The target was the gliding motility lipoprotein GldH from Bacteroidales.

Target sequence: MKSRFYLLAATLISILAGCDTSGEDTLYSNLPDEGWAYTDTLVFTPRPGAGPLSVAVRHDASYPYSNLWLEIAVTSGGKDISADTVNLTLCDPYGRWLGKGFGGSYQIEMPVARYIAIDSLTTLRVRHIMRCDTIIGIDQVGISHRLLQ

Starting minibinder sequence: SSLEEDERQYKKAMVDMTKELAKARGPGERLAAINKVLNKYQDKLSEEKAIQLVNNGLAMTAAIDAAQ

Modelled complex:
């Protein structure tokens, strides 16, 4: 009986393309609370164009080191193009966090490349290269690419 | 002058761009070629010339793609 009244409410409500007035060109990946394993590569697909590239990290006070070493790899068309090592200094010699802080969370941004060209086939891959398997206290990693005209 | 030095570095960069793009086989290698030259010259060029270098490299890549 009632089966004649199917709920076809699985109609995909068209997500009207919300107007993103900010034009934000920063992409973020969240890391799990249990930590960031060195085998967990973060993947970003930024918009095509050329310009400066920066990496951003949000971390909390449980992060146990003063620095964060990252590898940032560029792949395009299925081919590895380059890989660069970046050393983010998160803490000064006096134990003070250098990032902008709110509510026990700190954010810092570091330039990676003054100019990098990205095409539509490019992915950026980020992993930590600390001398340990898993690091705690990293909440997010982001990539910012500003397009020059 | 600094303008003459900027032009000299740009001309060297364009020669390198031409050489690297001639060696590249496919879109991935062409992007690698552009970024290789850009990395070599990024601290030696004004912002204006760095933009011009990238735009010329991309235009050369587009011309190659169109000929295929």
């Amino acid at each position: 009986m009632k089966s004649r009244f199917y709920l076809l409410a699985a109609t995909l409500i068209s997500i009207l393309a919300g107007c993103d007035t900010s034009g934000e060109d920063t992409l973020y990946s969240n890391l799990p609370d249990e930590g960031w394993a060195y085998t967990d590569t973060l993947v970003f697909t930024p918009r095509p164009g050329a310009g400066p590239l920066s990496v951003a990290v949000r971390h909390d006070a449980s992060y146990p080191y003063s620095n964060l070493w990252l590898e940032i790899a560029v792949t395009s068309g299925g081919k590895d193009i380059s890989a660069d090592t970046v050393n983010l200094t998160l803490c000064d010699p006096y134990g003070r966090w250098l990032g902008k802080g709110f509510g026990g969370s700190y954010q810092i941004e570091m330039p990676v490349a003054r100019y990098i060209a990205i095409d539509s086939l490019t992915t950026l891959r980020v992993r930590h290269i600390m001398r340990c398997d898993t690091i705690i206290g990293i909440d997010q990693v982001g990539i910012s690419h500003r397009l020059l005209q | 002058s600094s303008l003459e030095e900027d032009e000299r570095q740009y001309k060297k960069a364009m020669v390198d761009m031409t050489k690297e793009l001639a060696k590249a086989r496919g879109p991935g290698e062409r992007l690698a070629a552009i970024n290789k030259v850009l990395n070599k010259y990024q601290d030696k060029l004004s912002e204006e010339k760095a933009i011009q270098l990238v735009n010329n490299g991309l235009a050369m890549t587009a011309a190659i793609d169109a000929a295929q």

Every structure and every effect on binding described here was computed, not measured in an experiment.

## Round 1: L31→E

The L31→E mutant was predicted to bind the target less avidly than the starting design. The mutation replaced a hydrophobic side chain on binder helix 2 with a charged one. Neither version could be placed reliably on the target, so no contact explained the difference. Leucine was retained.

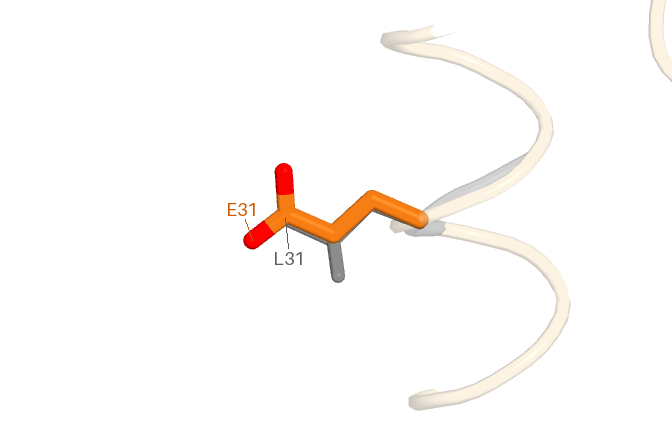
L31→E, with the old binder laid onto the new pose, the old side chain gray and the new one orange; target residues, blue in close-ups, are too distant to appear here. Throughout, dashed lines are the polar contacts of just the one model drawn; the discussion ignores those that don't recur across predictions.

## Round 2: T61→K

For binding to the target, T61→K was computed to be favorable. The binder now had a credible position on GldH, in which K61 on its helix 3 formed a salt bridge with target D119. Threonine is short and neutral, whereas lysine carries a positive charge on a long arm, which probably suited this acidic loop residue. The mutant became the best design so far.

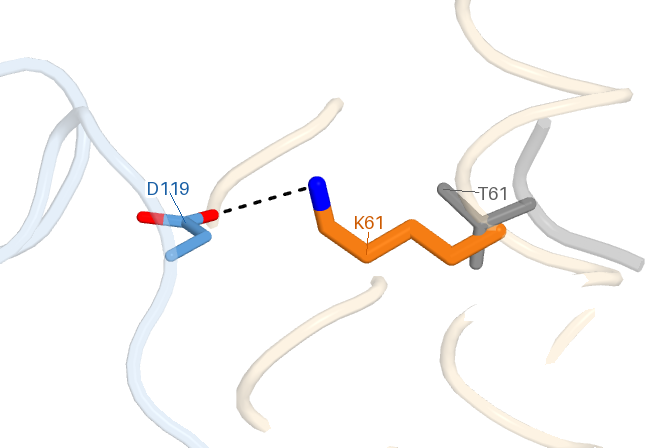
T61→K, shown with target D119.

## Round 3: V54→F

The V54→F variant's affinity was estimated to be lower than that of the best design so far. V54, on binder helix 3, had rested against target A50, but with phenylalanine the binding arrangement became uncertain. The aromatic ring may have needed more room than this strand of the target allowed. The mutation was dropped.

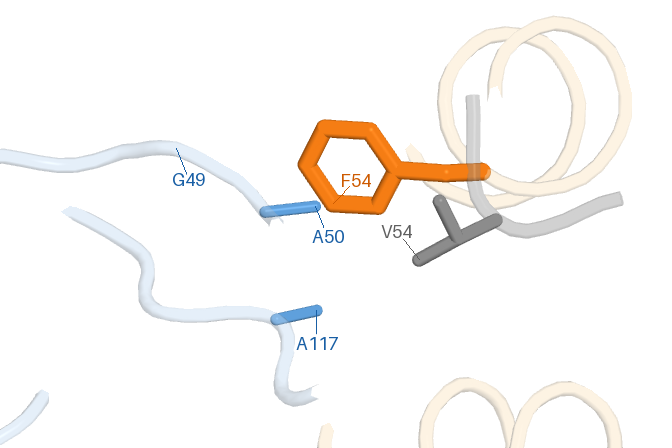
V54→F, shown with target G49, A50 and A117.

## Round 4: K44→Y + D65→E

The predicted effect of K44→Y + D65→E was to strengthen binding greatly. The first mutation exchanged a positive charge for an aromatic ring on helix 2, and the second lengthened an acidic side chain on helix 3. Neither position touched the target consistently, before or after, so the contacts did not explain the gain. An indirect effect on the binder's helices was possible, but neither mutation could be credited alone. Both were carried forward with K61.

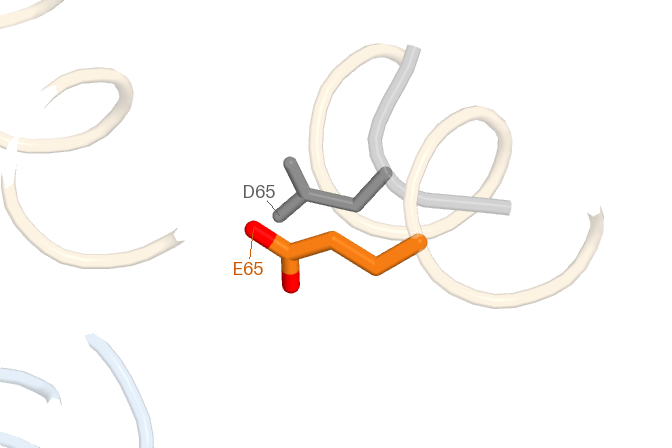
D65→E, with no target residue near enough to be drawn.

## Round 5: I34→T

The I34→T mutant was expected to bind far less avidly than the best design so far. Both side chains, on binder helix 2, only grazed target A117, and binder L58 even gained packing against that residue. These contacts offered little reason for so large a loss. The smaller, more polar threonine may instead have supported the binder's own fold less well. Isoleucine stayed.

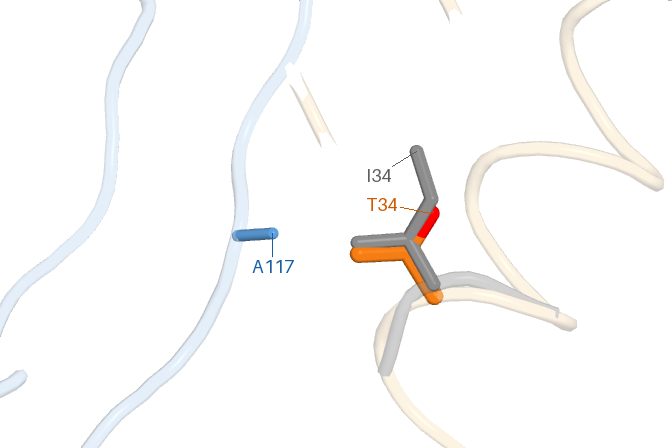
I34→T, shown with target A117.

## Round 6: L31→H

L31→H was modelled as strongly unfavorable for binding. In the best design so far, binder L31 lay against target I81, A117, I118 and D119, a largely hydrophobic patch with an acidic edge. With histidine, no dependable placement of the binder emerged. A flat, polar imidazole ring was probably a poor substitute for leucine among these aliphatic side chains, and it was rejected.

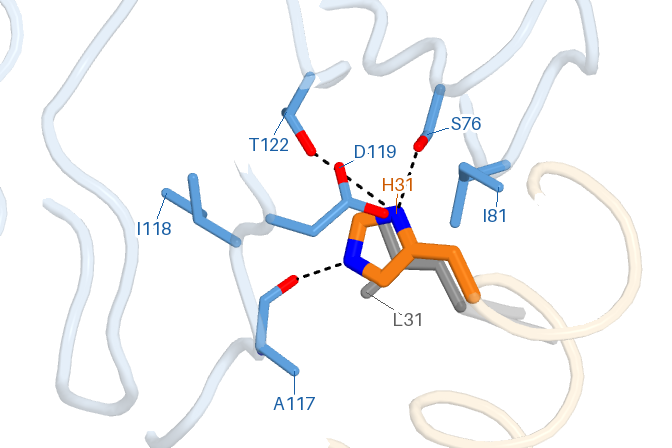
L31→H, shown with target S76, I81, A117, I118, D119 and T122.

## Round 7: E47→D

The affinity of the E47→D variant was estimated to be much lower than that of the best design so far. E47, on binder helix 3, had packed against target Y115 and L148. Aspartate, one methylene shorter, instead made a salt bridge with target R114 and a hydrogen bond to target Y115. Since the charge was unchanged, glutamate's reach and packing seemed to be worth more than these new polar interactions. Glutamate was kept.

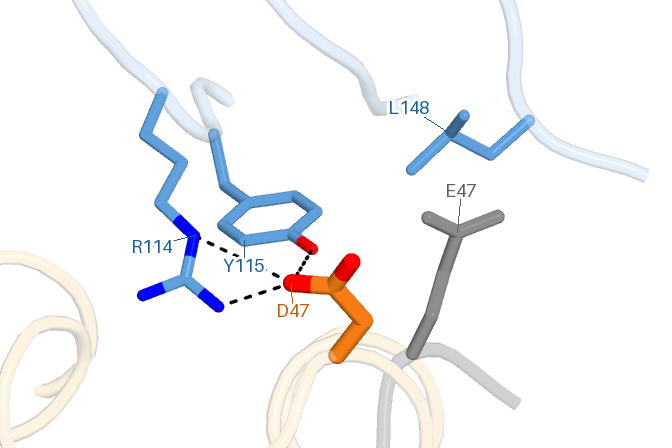
E47→D, shown with target R114, Y115 and L148.

## Round 8: N55→D

What N55→D did to predicted binding was weaken it sharply. Asparagine and aspartate are nearly the same size, and each, from binder helix 3, only brushed target A50. The contacts therefore left the loss unexplained. One possibility was that a negative charge was costly so near a nonpolar surface, and another was that the amide's ability to donate hydrogen bonds mattered. The mutation was discarded.

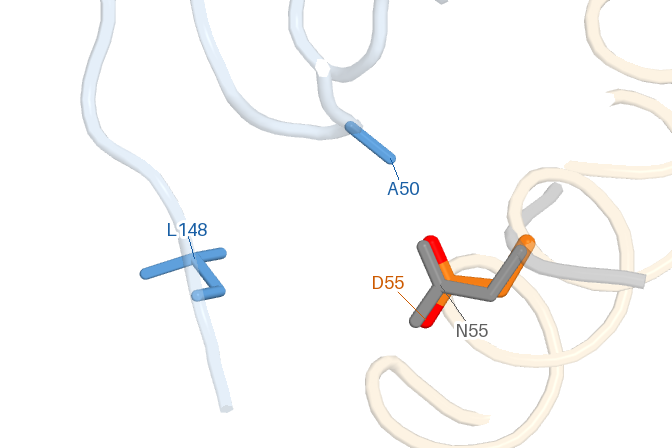
N55→D, shown with target A50 and L148.

## Round 9: L31→Y

The L31→Y mutant was predicted to bind much less avidly than the best design so far. Leucine's fit against target I81, A117, I118 and D119 gave way to a complex of uncertain geometry. Tyrosine offers ample nonpolar surface, but as a large, rigid ring tipped with a hydroxyl. Together with the histidine result, this suggested that the patch preferred a compact aliphatic side chain, and leucine remained.

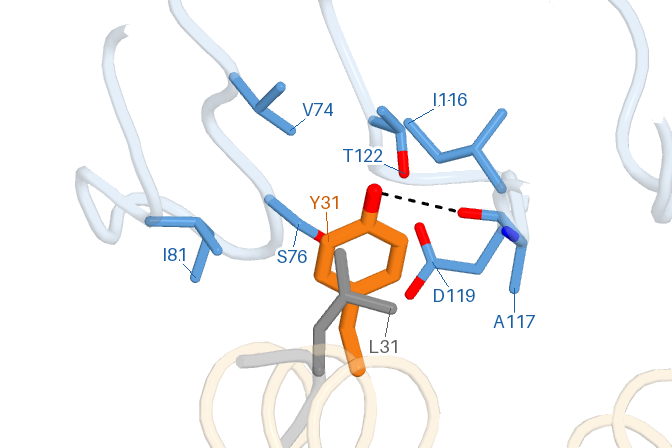
L31→Y, shown with target V74, S76, I81, I116, A117, D119 and T122.

## Round 10: L31→E

Made this time in the best design so far, L31→E was computed to be highly unfavorable. As in round 1, the mutant had no reliable position on the target, but now leucine's contacts suggested a reason. Glutamate would bring a charge against target I81 and I118 and close to the like charge of target D119, probably incurring both desolvation and repulsion. It was again rejected.

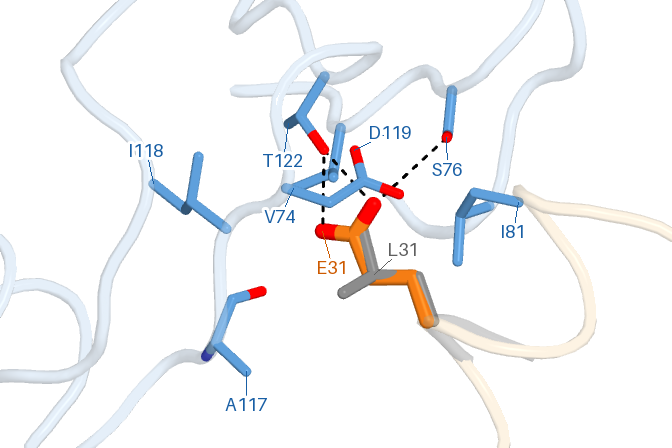
L31→E, shown with target V74, S76, I81, A117, I118, D119 and T122.

## Round 11: E29→M + E47→R

The E29→M + E47→R variant's affinity was estimated to fall below that of the best design so far. On binder helix 2, E29 had packed against target K79 and formed a salt bridge with it, whereas methionine made no lasting contact. On helix 3, R47 preserved the packing against target Y115 and L148 but reversed the charge. Either the lost bridge or the reversal could have been responsible, and neither mutation was kept.

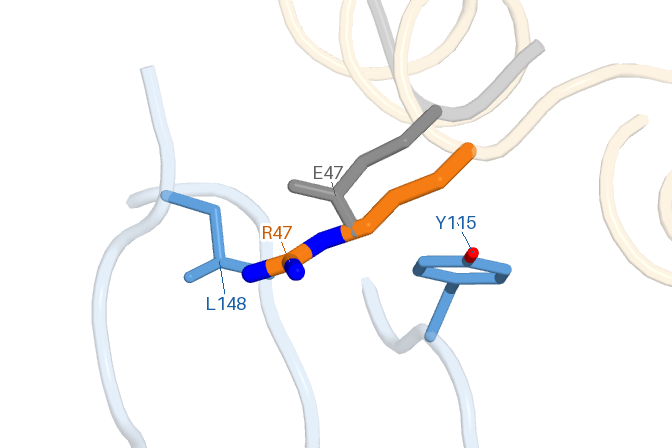
E47→R, shown with target Y115 and L148.

## Round 12: L31→I

The modelled effect of L31→I was to weaken binding, though less severely than histidine, tyrosine or glutamate had in the same design. Isoleucine still met target A117, I118 and D119, but no longer I81. Elsewhere, binder E47 lost its packing against target Y115, as did binder V54 against target A117. Hydrophobicity alone was apparently insufficient, since moving the side chain's branch point seemed to disturb the wider fit. Leucine was retained.

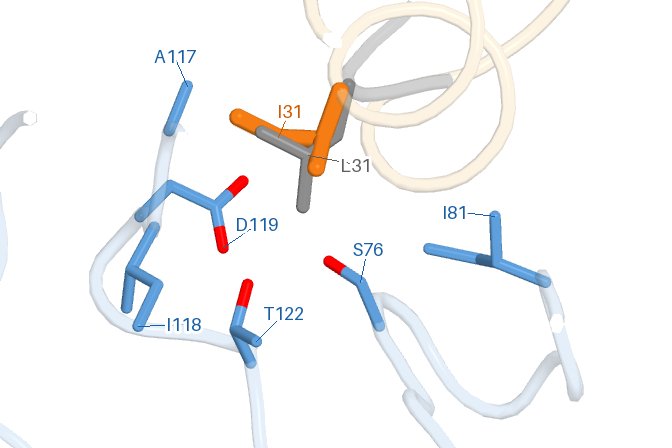
L31→I, shown with target S76, I81, A117, I118, D119 and T122.

## Round 13: E29→M + I51→E

The E29→M + I51→E mutant was expected to bind far less avidly than the best design so far. M29 again gave up the salt bridge to target K79. I51, on binder helix 3, had contacted target Y115, L148 and Q149, of which glutamate kept only L148. Packing of binder E47 on target Y115 and binder V54 on target A117 also disappeared. A charge plausibly suited this nonpolar site poorly, although the paired mutations prevented a firm attribution. Both were dropped.

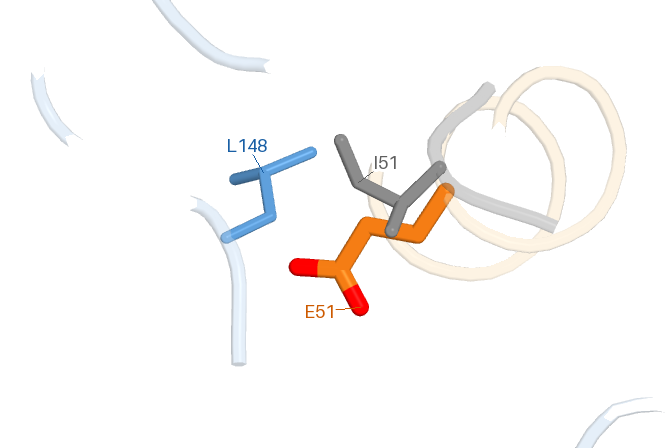
I51→E, shown with target L148 and with the old binder laid onto the new pose.

## Round 14: I51→K

I51→K was predicted to be strongly unfavorable for binding. Like glutamate, lysine held on to target L148 but lost target Y115 and Q149, and binder V54 no longer packed against target A117. This single mutation showed that position 51 was sensitive in its own right. The similar losses of contact with opposite charges pointed to isoleucine's packing as the likely requirement, and I51 stayed.

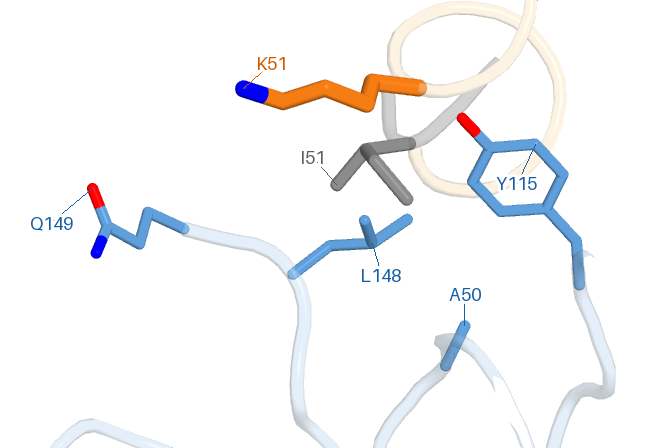
I51→K, shown with target A50, Y115, L148 and Q149.

## Round 15: G28→V

The estimated affinity of the G28→V variant was far below that of the best design so far. G28, on binder helix 2, had made only glancing contact with target S76 and I81. Valine packed against target S76, and binder L58 gained contact with target A117. Added contact need not mean a better fit: the branched side chain may have crowded a place where glycine let the helix approach closely. Glycine was kept.

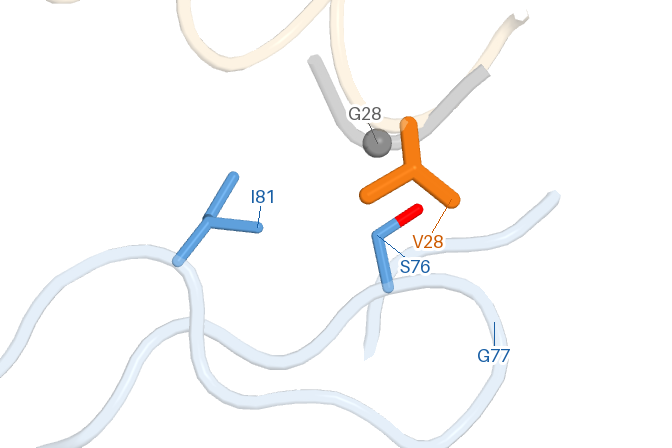
G28→V, shown with target S76, G77 and I81.

## Round 16: K61→R

What K61→R did to computed binding was weaken it, although the salt bridge with target D119 survived. Binder N35 gained packing against target I116, and binder Q42 packed against target R114 and hydrogen-bonded to its backbone. However, binder P27 lost its packing with target L121, and binder L31 with target I118 and D119. The bulkier arginine may have shifted the binder, trading valuable hydrophobic contacts for less useful ones. Lysine remained.

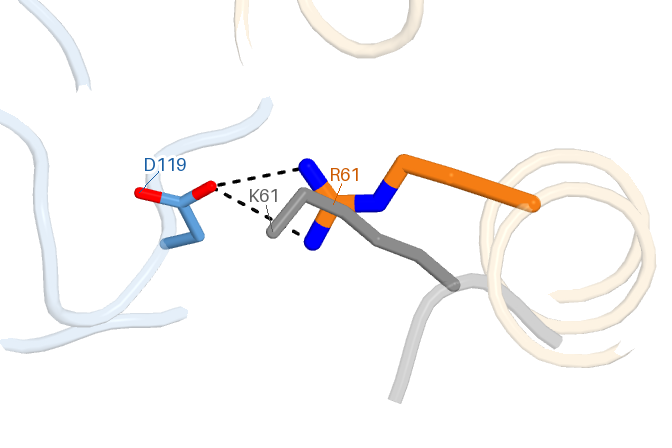
K61→R, shown with target D119.

## Round 17: I51→M

The I51→M mutant was predicted to bind much less avidly than the best design so far. Methionine kept target Y115 and L148 as partners and exchanged target Q149 for A50, while binder L58 gained packing against target A117. The contacts alone did not account for the large loss. Because a nonpolar replacement had also fared badly, the site seemed to depend on isoleucine's compact, branched shape. The mutation was rejected.

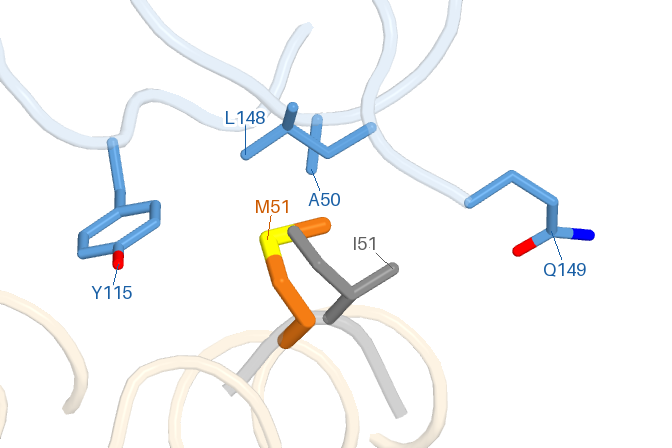
I51→M, shown with target A50, Y115, L148 and Q149.

## Round 18: V54→G

For binding to the target, V54→G was computed to be highly favorable. Valine had packed against target A50 and A117, which glycine scarcely reached. Elsewhere, binder L38 gained packing against target A117, binder E47 formed a salt bridge with target R146, and binder N55 hydrogen-bonded to the backbone of target A50. Packing was lost between binder P27 and target L121, and between binder L31 and target I81.

Removing the side chain probably let helix 3 settle closer to the target's strands, a reading consistent with the poorer result for bulky phenylalanine. The mutation was kept.

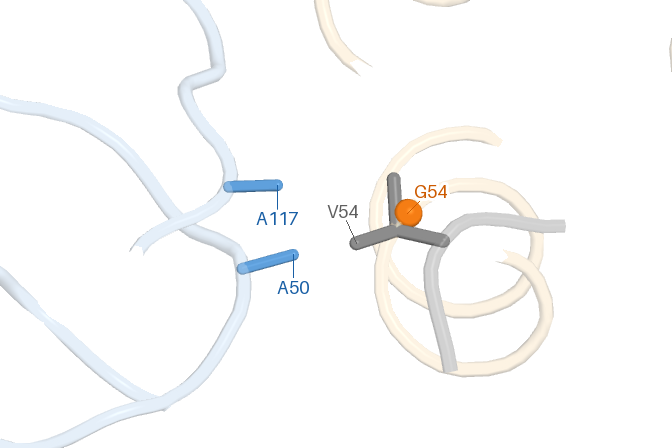
V54→G, shown with target A50 and A117.

## The resulting design

The best design overall combined K44→Y + V54→G + T61→K + D65→E. It had a confidently modelled interface and was predicted to bind far better than the starting design.

Final sequence: SSLEEDERQYKKAMVDMTKELAKARGPGERLAAINKVLNKYQDYLSEEKAIQLGNNGLAMKAAIEAAQ

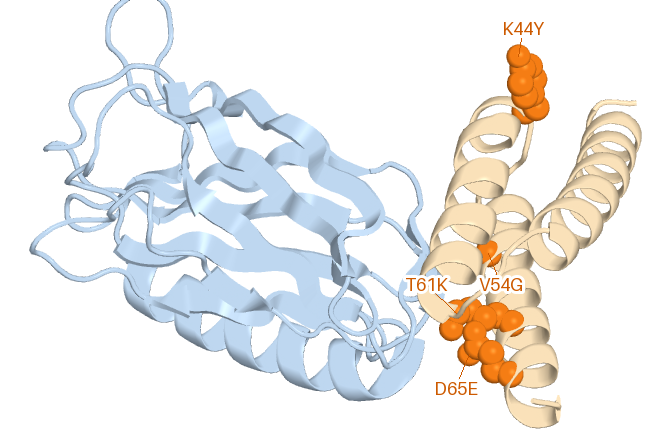
The final complex, with the target pale blue, the binder pale orange and the side chains that differ from the start as orange spheres.

The predictions favored a hydrophobic binder face covering target Y115 to D119. Binder L31 and L58 both met target A117, I118 and D119, while binder L38 covered target Y115, I116 and A117. Binder A50 and I51 lay against target Y115, with I51 also reaching target G51 and L148. Shape appeared to matter, since leucine at 31 and isoleucine at 51 outperformed even hydrophobic substitutes, and glycine was preferred at 54.

Around this face, the predictions favored complementary charges of suitable length: binder K61 with target D119, and binder E47 with target R146. Binder D43 also paired with target R114, and binder Q42 packed against target R114 and Y115, though neither was varied. The neutral amides of binder N35 and N55 hydrogen-bonded to the target backbone at A117 and A50, respectively. Binder Y44 and E65 were favored as a pair, without a direct role at the interface.

On the binder, the predictions argued against rings or a negative charge at 31, charged or flexible replacements at 51, added bulk at 28 or 54, threonine at 34, aspartate at 47 or 55, and arginine in place of lysine at 61.